Side-chain recognition between a minibinder and chicken otoraplin

The target is otoraplin from Gallus gallus: IFMDKLASKKLCADDDCVYTISLVRAEEDYNAPDCRFINIKKGQLIYVYSKLVKEKESGEFWAGSVYGEEYEDHMGTVGYFPRSLVSEQHVYQEANKTIPTTDIDFFCE

The starting binder has 64 residues: SFSPEEEFLIRHIARLYERHGVEISEEEIERMMAYYLSQGFSPDEILERFQRRLIAAIKARRQQ

In silico complex, binder last:
């Protein structure tokens, strides 16, 4: 289903938002409020692919996927999570490309 | 054999390709990883090369 947009713009490391921006570690648990978001547990590693441009009083959200043998998330699931709950471990490529979001960026089941 | 960090990167690359619908086996990724490491490439450089290849494959698919 197509969900409401969280933002009209995002930052990516390339025009197709394929490049991995960074690897971050979850410092707190996060329970996804709907299918646009991913569940994370403290200690999990998360690859970041894009960063939503904060437009209102809402928190800053990044898009990523959780990886690791101890995690329960499905492989390859990409979703949003609060930037405030993670610490950057390594930055592969700075996200300097401003790209409009589309309906696909908020399509989930 | 690969270090834990290298194995983590291999799995990340595999997932990245799968997410974008481009086929690549972990065996092929491992062979390419070993080659790049033997040439002195850093993990960051290796990831970048796989991502360039992935983007090229995505763009080629769009032209079909």
């Amino acid at each position: 289903i197509f969900m409401d947009k969280l933002a009209s713009k995002k930052l990516c490391a390339d025009d197709d938002c394929v490049y991995t921006i960074s690897l971050v570690r979850a410092e707190e648990d996060y329970n996804a409020p709907d299918c646009r978001f991913i569940n994370i547990k403290k200690g999990q590693l998360i690859y970041v692919y894009s960063k939503l441009v904060k437009e209102k009083e809402s928190g800053e959200f990044w898009a990523g996927s959780v990886y690791g043998e101890e995690y329960e998330d499905h492989m390859g699931t990409v979703g949003y999570f609060p930037r405030s709950l993670v610490s950057e471990q390594h930055v592969y490529q700075e996200a300097n490309k401003t790209i409009p979001t589309t309906d696909i960026d908020f399509f989930c089941e | 054999s690969f270090s834990p960090e290298e194995e983590f990167l291999i799995r990340h690359i595999a997932r990245l390709y799968e997410r974008h619908g481009v086929e690549i086996s972990e065996e092929e990724i491992e062979r390419m990883m070993a080659y790049y490491l033997s040439q002195g490439f850093s993990p960051d450089e290796i990831l970048e090369r796989f991502q360039r290849r992935l983007i090229a494959a995505i763009k080629a698919r769009r032209q079909q």

The site combines strand residues of the target, including Tyr47, Tyr49 and His90, with loops bearing Asp16, Val18, Tyr19, Thr20, Tyr67, Met75 and Tyr92. The binder's first helix lies across target Tyr47, Tyr49 and Tyr67, while its third runs from target His90 past Tyr19 to Asp16. All structures and binding outcomes described here are computed predictions, not measurements. Substitutions always refer to the binder.

The first variant combines Pro4→Arg, Phe8→Ile, Ala14→Leu and Pro43→Glu, and scores above the start. Early in helix 1, Arg4 forms a salt bridge with target Glu69, where proline had no lasting contact. The smaller Ile8 keeps target Tyr67 but gives up Leu45, and binder positions 14 and 43 stay off the interface. Binder Arg11 also pairs with target Glu72, so charge matching with this acidic loop may contribute. All four substitutions are carried forward.

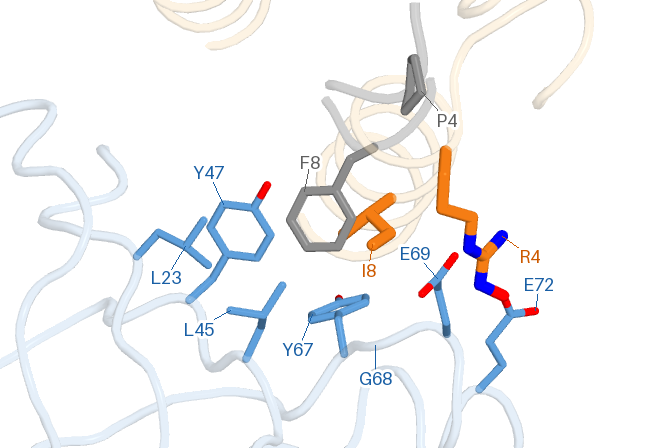
Phe8→Ile and Pro4→Arg near target Leu45, Tyr67 and Glu69, with old side chains gray, new ones orange and target residues blue. The close-ups each come from a single predicted structure, whose polar contacts are dashed; some don't hold up in repeat predictions, and the text doesn't count them.

In helix 3, Ile55→Trp, Lys59→Arg and Arg62→His together give a predicted loss. Trp55 hydrogen-bonds to target Asp16 but lacks isoleucine's contacts with target Asp14 and Val18. Arg59 gains a salt bridge to target Asp16 as position 62 loses one, and the bridges from helix 1 to the acidic loop disappear. The new polar contacts apparently fail to compensate.

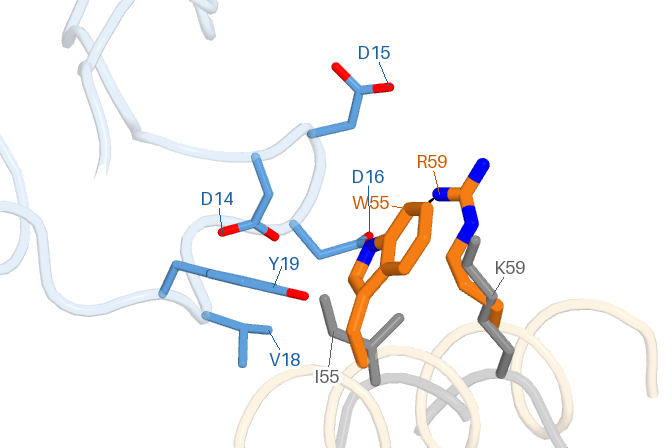
Ile55→Trp and Lys59→Arg beside target Asp16, Val18 and Tyr19.

Arg4→Pro, Arg15→Asp and Glu48→Ile score far below the best design so far. Ile48 settles against target Tyr19, but Pro4 cannot pair with target Glu69. Where binder Arg15 rested on target Gly76, the short aspartate only grazes Met75. Making helix 1 more negative beside an acidic loop is a possible cost, although no single substitution can be blamed.

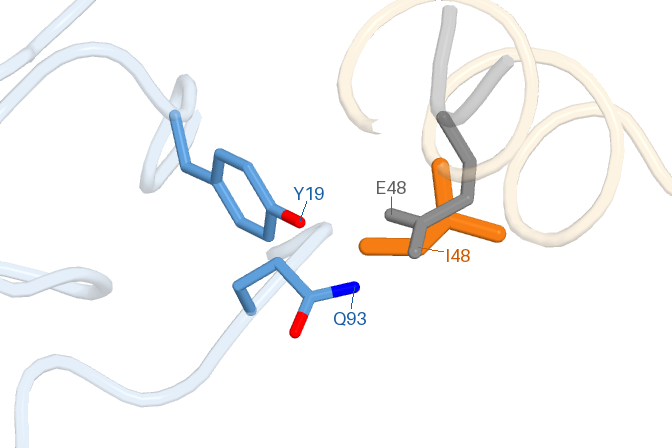
Glu48→Ile with target Tyr19 and Gln93.

The combination of Arg15→His, Ile55→Leu and Lys59→Arg is computed to be favorable. Position 15 shifts its contact from target Gly76 to Met75. Leu55 retains target Val18 and Tyr19 while exchanging Asp14 for Asp16, and binder Ile58 now meets target Val18 too. Arg59 makes a salt bridge with target Asp16, which lysine hardly reached. The same bridge appeared in the Trp55 variant, so its value may depend on keeping binder Arg62 and aliphatic packing nearby. All three substitutions are retained.

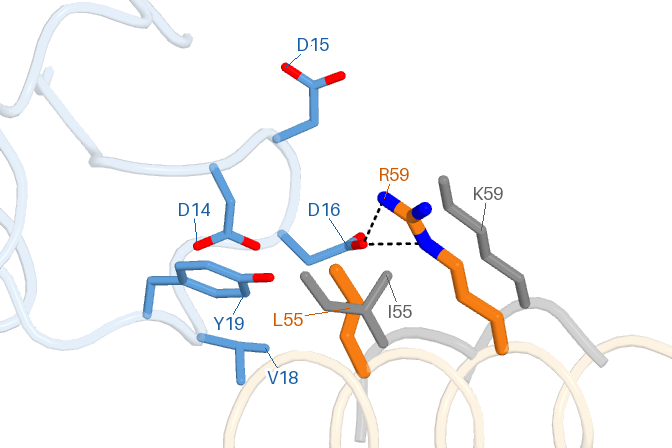
Ile55→Leu and Lys59→Arg next to target Asp16, Val18 and Tyr19.

With His12→Phe, Met33→Phe and Arg61→Met, there is a large predicted loss. Of these positions, only 12 touches the target. Phenylalanine preserves the packing against target Thr20, Tyr47 and Tyr49 and adds Met75, but its ring cannot reproduce histidine's hydrogen bond to Thr20. This suggests that a polar ring suits the spot, though the other substitutions could act through the binder's fold.

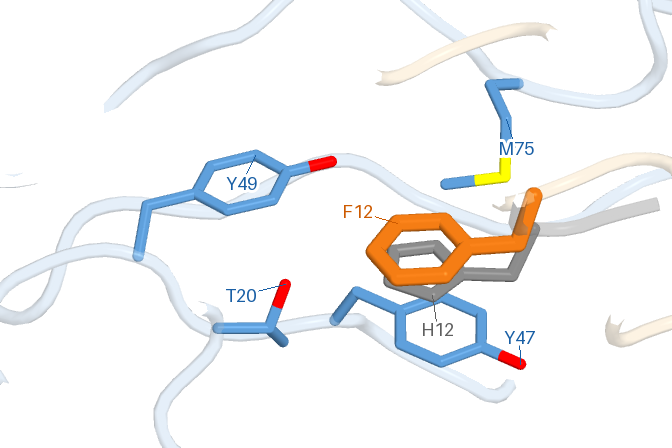
His12→Phe among target Thr20, Tyr47, Tyr49 and Met75.

A variant carrying Arg11→Phe, Leu16→Trp, Arg19→Trp and His20→Tyr is computed to be strongly unfavorable. Phe11 still lies against target Tyr67, and Trp16 and Tyr20 add hydrogen bonds to the target backbone at Val18 and Cys17, respectively. However, Trp19 lacks arginine's contact with target Tyr49, and binder Arg4 loses its salt bridge. So many bulky rings may be hard to accommodate on one helix, even when each finds a partner.

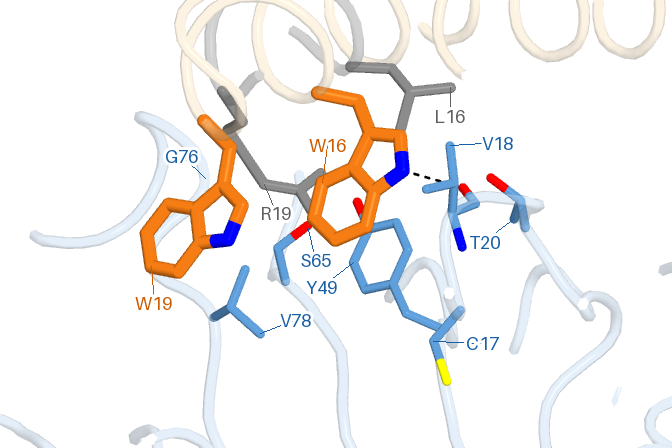
Leu16→Trp and Arg19→Trp near target Val18, Tyr49 and Val78.

Glu7→Arg, Ile8→Leu and Glu43→Asp leave the prediction essentially unchanged. Position 7 loses a marginal contact with target Tyr67, Leu8 meets that ring more loosely than isoleucine does, and position 43 remains out of contact. Binder Arg11 and His12 make new contacts with the same tyrosine, perhaps offsetting the loosening. The substitutions are not kept.

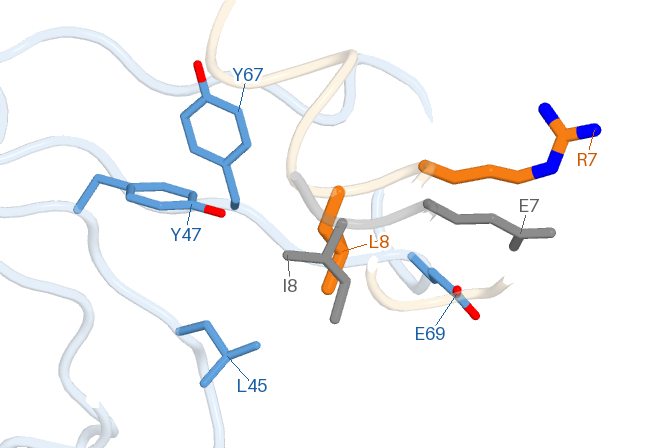
Ile8→Leu and Glu7→Arg with target Leu45, Tyr47, Tyr67 and Glu69.

Ile13→Leu, Tyr17→Phe and Arg52→Glu yield a slight predicted gain. Binder positions 13 and 17 have no persistent target contact before or after, and position 52 only brushes target Tyr19 with either charge. Binder Glu48 even loses a hydrogen bond to that tyrosine. The contacts do not explain the result, but this becomes the best design so far.

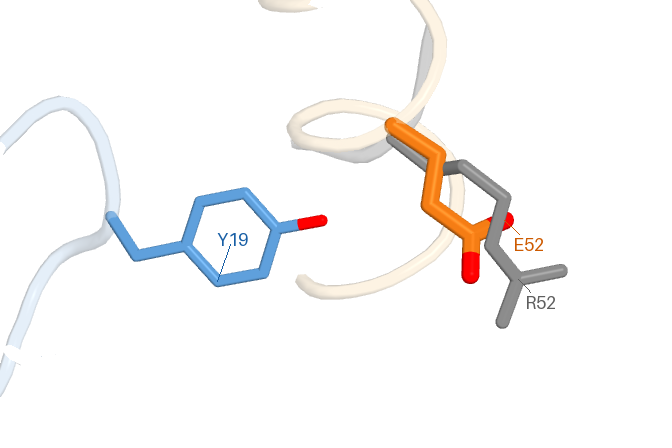
Arg52→Glu beside target Tyr19.

The set Arg11→Glu, Met32→Leu and Leu55→Ala scores far below that design. Glu11 keeps its contact with target Tyr67 and hydrogen-bonds to both Tyr67 and His74, while position 32, in helix 2, is off the interface. Alanine's methyl group scarcely reaches target Asp16 and Tyr19, against which leucine rested. Binder Ile58 also leaves target Val18, and binder His15 loses a hydrogen bond to target Tyr49. These losses across both contacting helices may outweigh the new bonds.

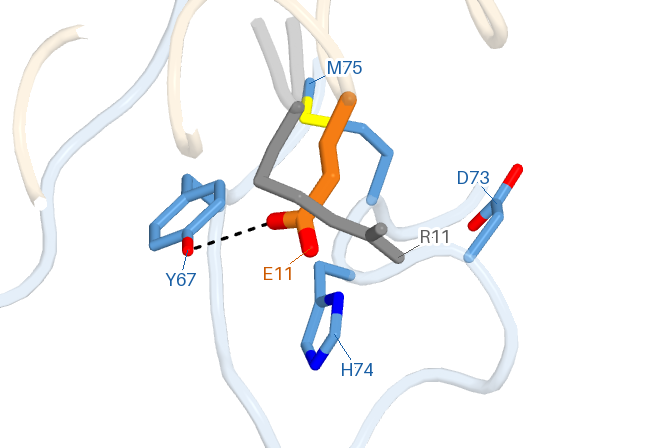
Arg11→Glu near target Tyr67, His74 and Met75.

For His15→Asp, Glu18→Arg, Phe41→Leu and Glu48→Arg, the computed effect is about neutral. Binder Asp15 trades histidine's contacts with target Tyr49 and Met75 for Tyr71 and a hydrogen bond to the Gly76 backbone. The arginines reach partners that the glutamates did not: Arg18 bonds to the target backbone at Tyr71 and Glu72, and Arg48 to target Gln93. Loop position 41 makes no contact. One polar network seems to replace another, and the variant is not adopted.

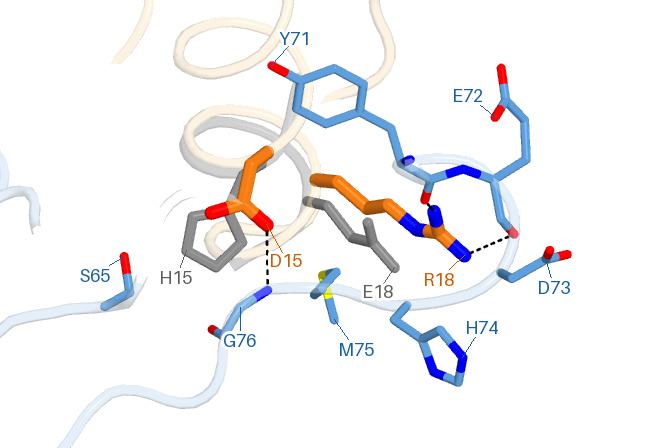
His15→Asp and Glu18→Arg alongside target Tyr71, Glu72, Met75 and Gly76.

Ile8→Leu, Glu30→Arg, Arg53→Met and Leu55→Ala score about level with the best design so far, which stays in place. Leu8 preserves packing against target Tyr47 and Tyr67, and positions 30 and 53 do not engage the target. Ala55 again makes only glancing contact, but binder His12 gains hydrogen bonds to target Tyr49 and Tyr67. Alanine at 55 is thus tolerated in some settings and need not account alone for the earlier large loss.

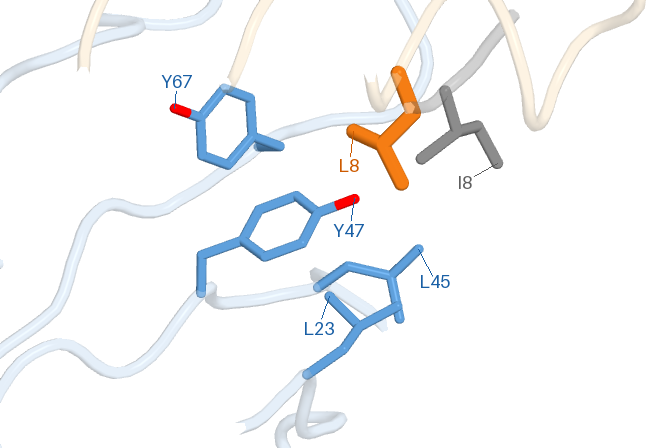
Ile8→Leu among target Leu23, Leu45, Tyr47 and Tyr67.

Combining His15→Asp, Glu18→Ala and Leu55→Ala is computed to be unfavorable. Binder Asp15 gives up the hydrogen bond to target Tyr49 and the packing against Met75, while Ala55 largely withdraws from target Asp16 and Tyr19. Ala18, like the glutamate before it, finds no partner. Aspartate at 15 has held level only in the variant containing Arg18, which suggests that it needs compensating contacts.

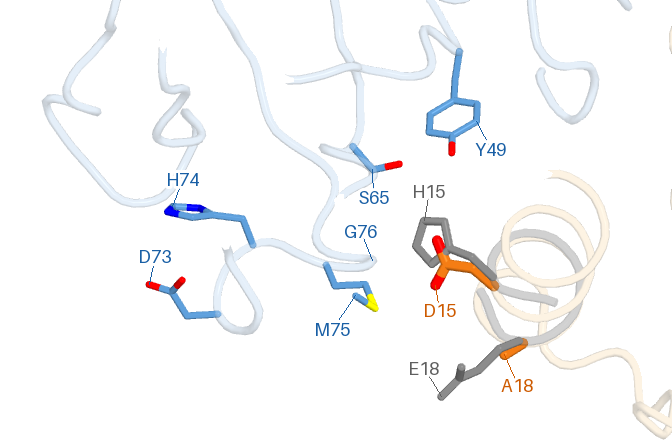
His15→Asp and Glu18→Ala near target Tyr49, Ser65, Met75 and Gly76.

Arg11→Glu, His20→Gln and Leu55→Val produce no clear predicted change and are not retained. Glu11 keeps target Tyr67 and adds Met75. Gln20 has less contact with target Val18 than histidine had, but Val55 lies against target Val18 and Tyr19, in place of leucine's Asp16 and Tyr19. A branched aliphatic group may be enough here. Glutamate at 11, like alanine at 55, appears to depend on the changes that accompany it.

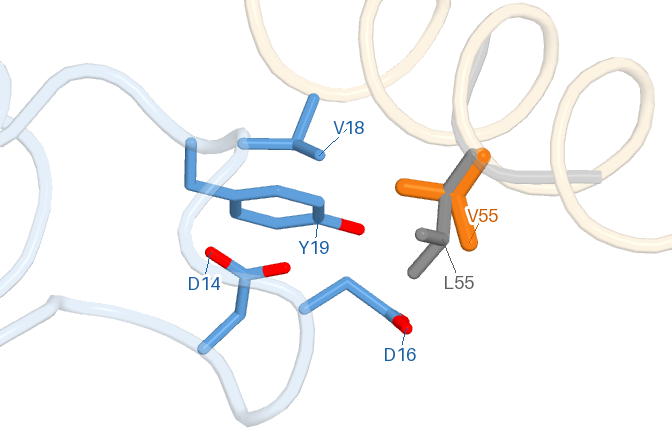
Leu55→Val with target Asp16, Val18 and Tyr19.

Leu9→His, Arg11→Leu, Leu16→Ser and Leu47→Val bring a large predicted loss. His9 gains a hydrogen bond to target Tyr92 as the shorter Val47 nearly loses touch with that ring. Leu11 keeps target Tyr67 and adds His74, while position 16 remains marginal. Binder His12 loses its packing against target Tyr49, binder His15 its hydrogen bond to that residue, and binder His20 its contact with target Val18. Replacing leucines with polar residues may disturb how helix 1 is seated.

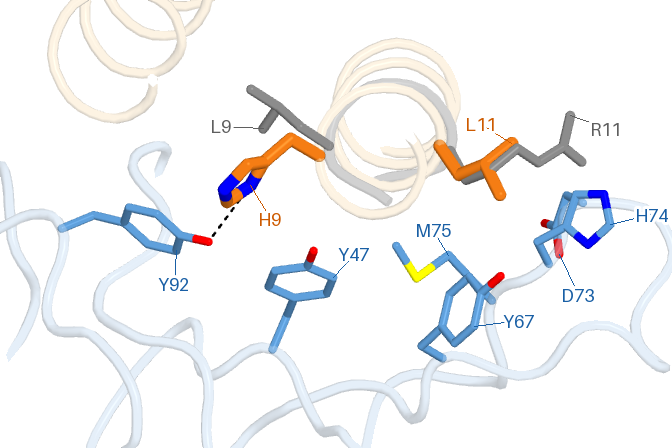
Arg11→Leu and Leu9→His near target Tyr47, Tyr67, His74 and Tyr92.

The best design overall is the variant that introduces Ile13→Leu, Tyr17→Phe and Arg52→Glu. It also inherits Pro4→Arg, Phe8→Ile, Ala14→Leu, Pro43→Glu, Arg15→His, Ile55→Leu and Lys59→Arg. It scores far above the start, and its interface is predicted with confidence.

Its sequence is: SFSREEEILIRHLLHLFERHGVEISEEEIERMMAYYLSQGFSEDEILERFQERLLAAIRARRQQ

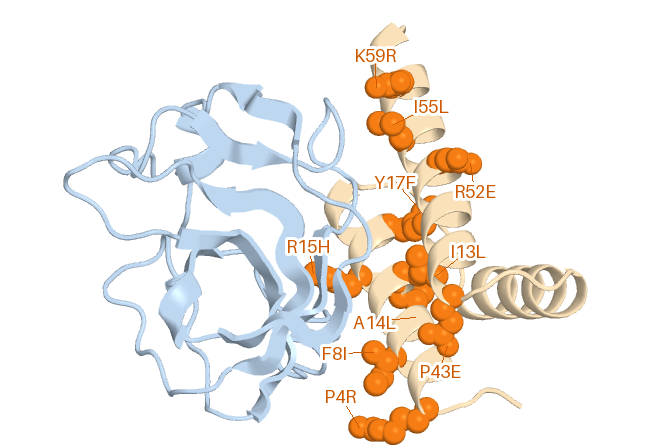
The final complex, with the target pale blue, the binder pale orange and side chains that differ from the start as orange spheres.

On helix 1, the predictions favor side chains that can both pack against the target's tyrosines and form hydrogen bonds. Binder His12 bonds to target Thr20 while lying against Tyr47 and Tyr49, and binder His15 bonds to target Tyr49 beside Met75. Around them, binder Ile8 and Arg11 cover target Tyr67, binder Arg19 spans target Tyr49 and Val78, and binder His20 meets target Val18. Positions 8, 11 and 20 accept alternatives in some combinations.

On helix 3, the favored pattern is aliphatic side chains at 54, 55 and 58 over target Val18 and Tyr19, followed by arginines at 59 and 62 facing target Asp16. Binder Gln51 and Asp44 hydrogen-bond to target Thr20 and His90, respectively, though neither is varied, and binder Leu47 rests on target Tyr92. Because every variant changes several residues, the cautions are inferences: the predictions argue against removing the polar ring at 12, crowding helix 1 with large aromatics, making its leucines polar, and shortening 15 or 55 without replacing their contacts.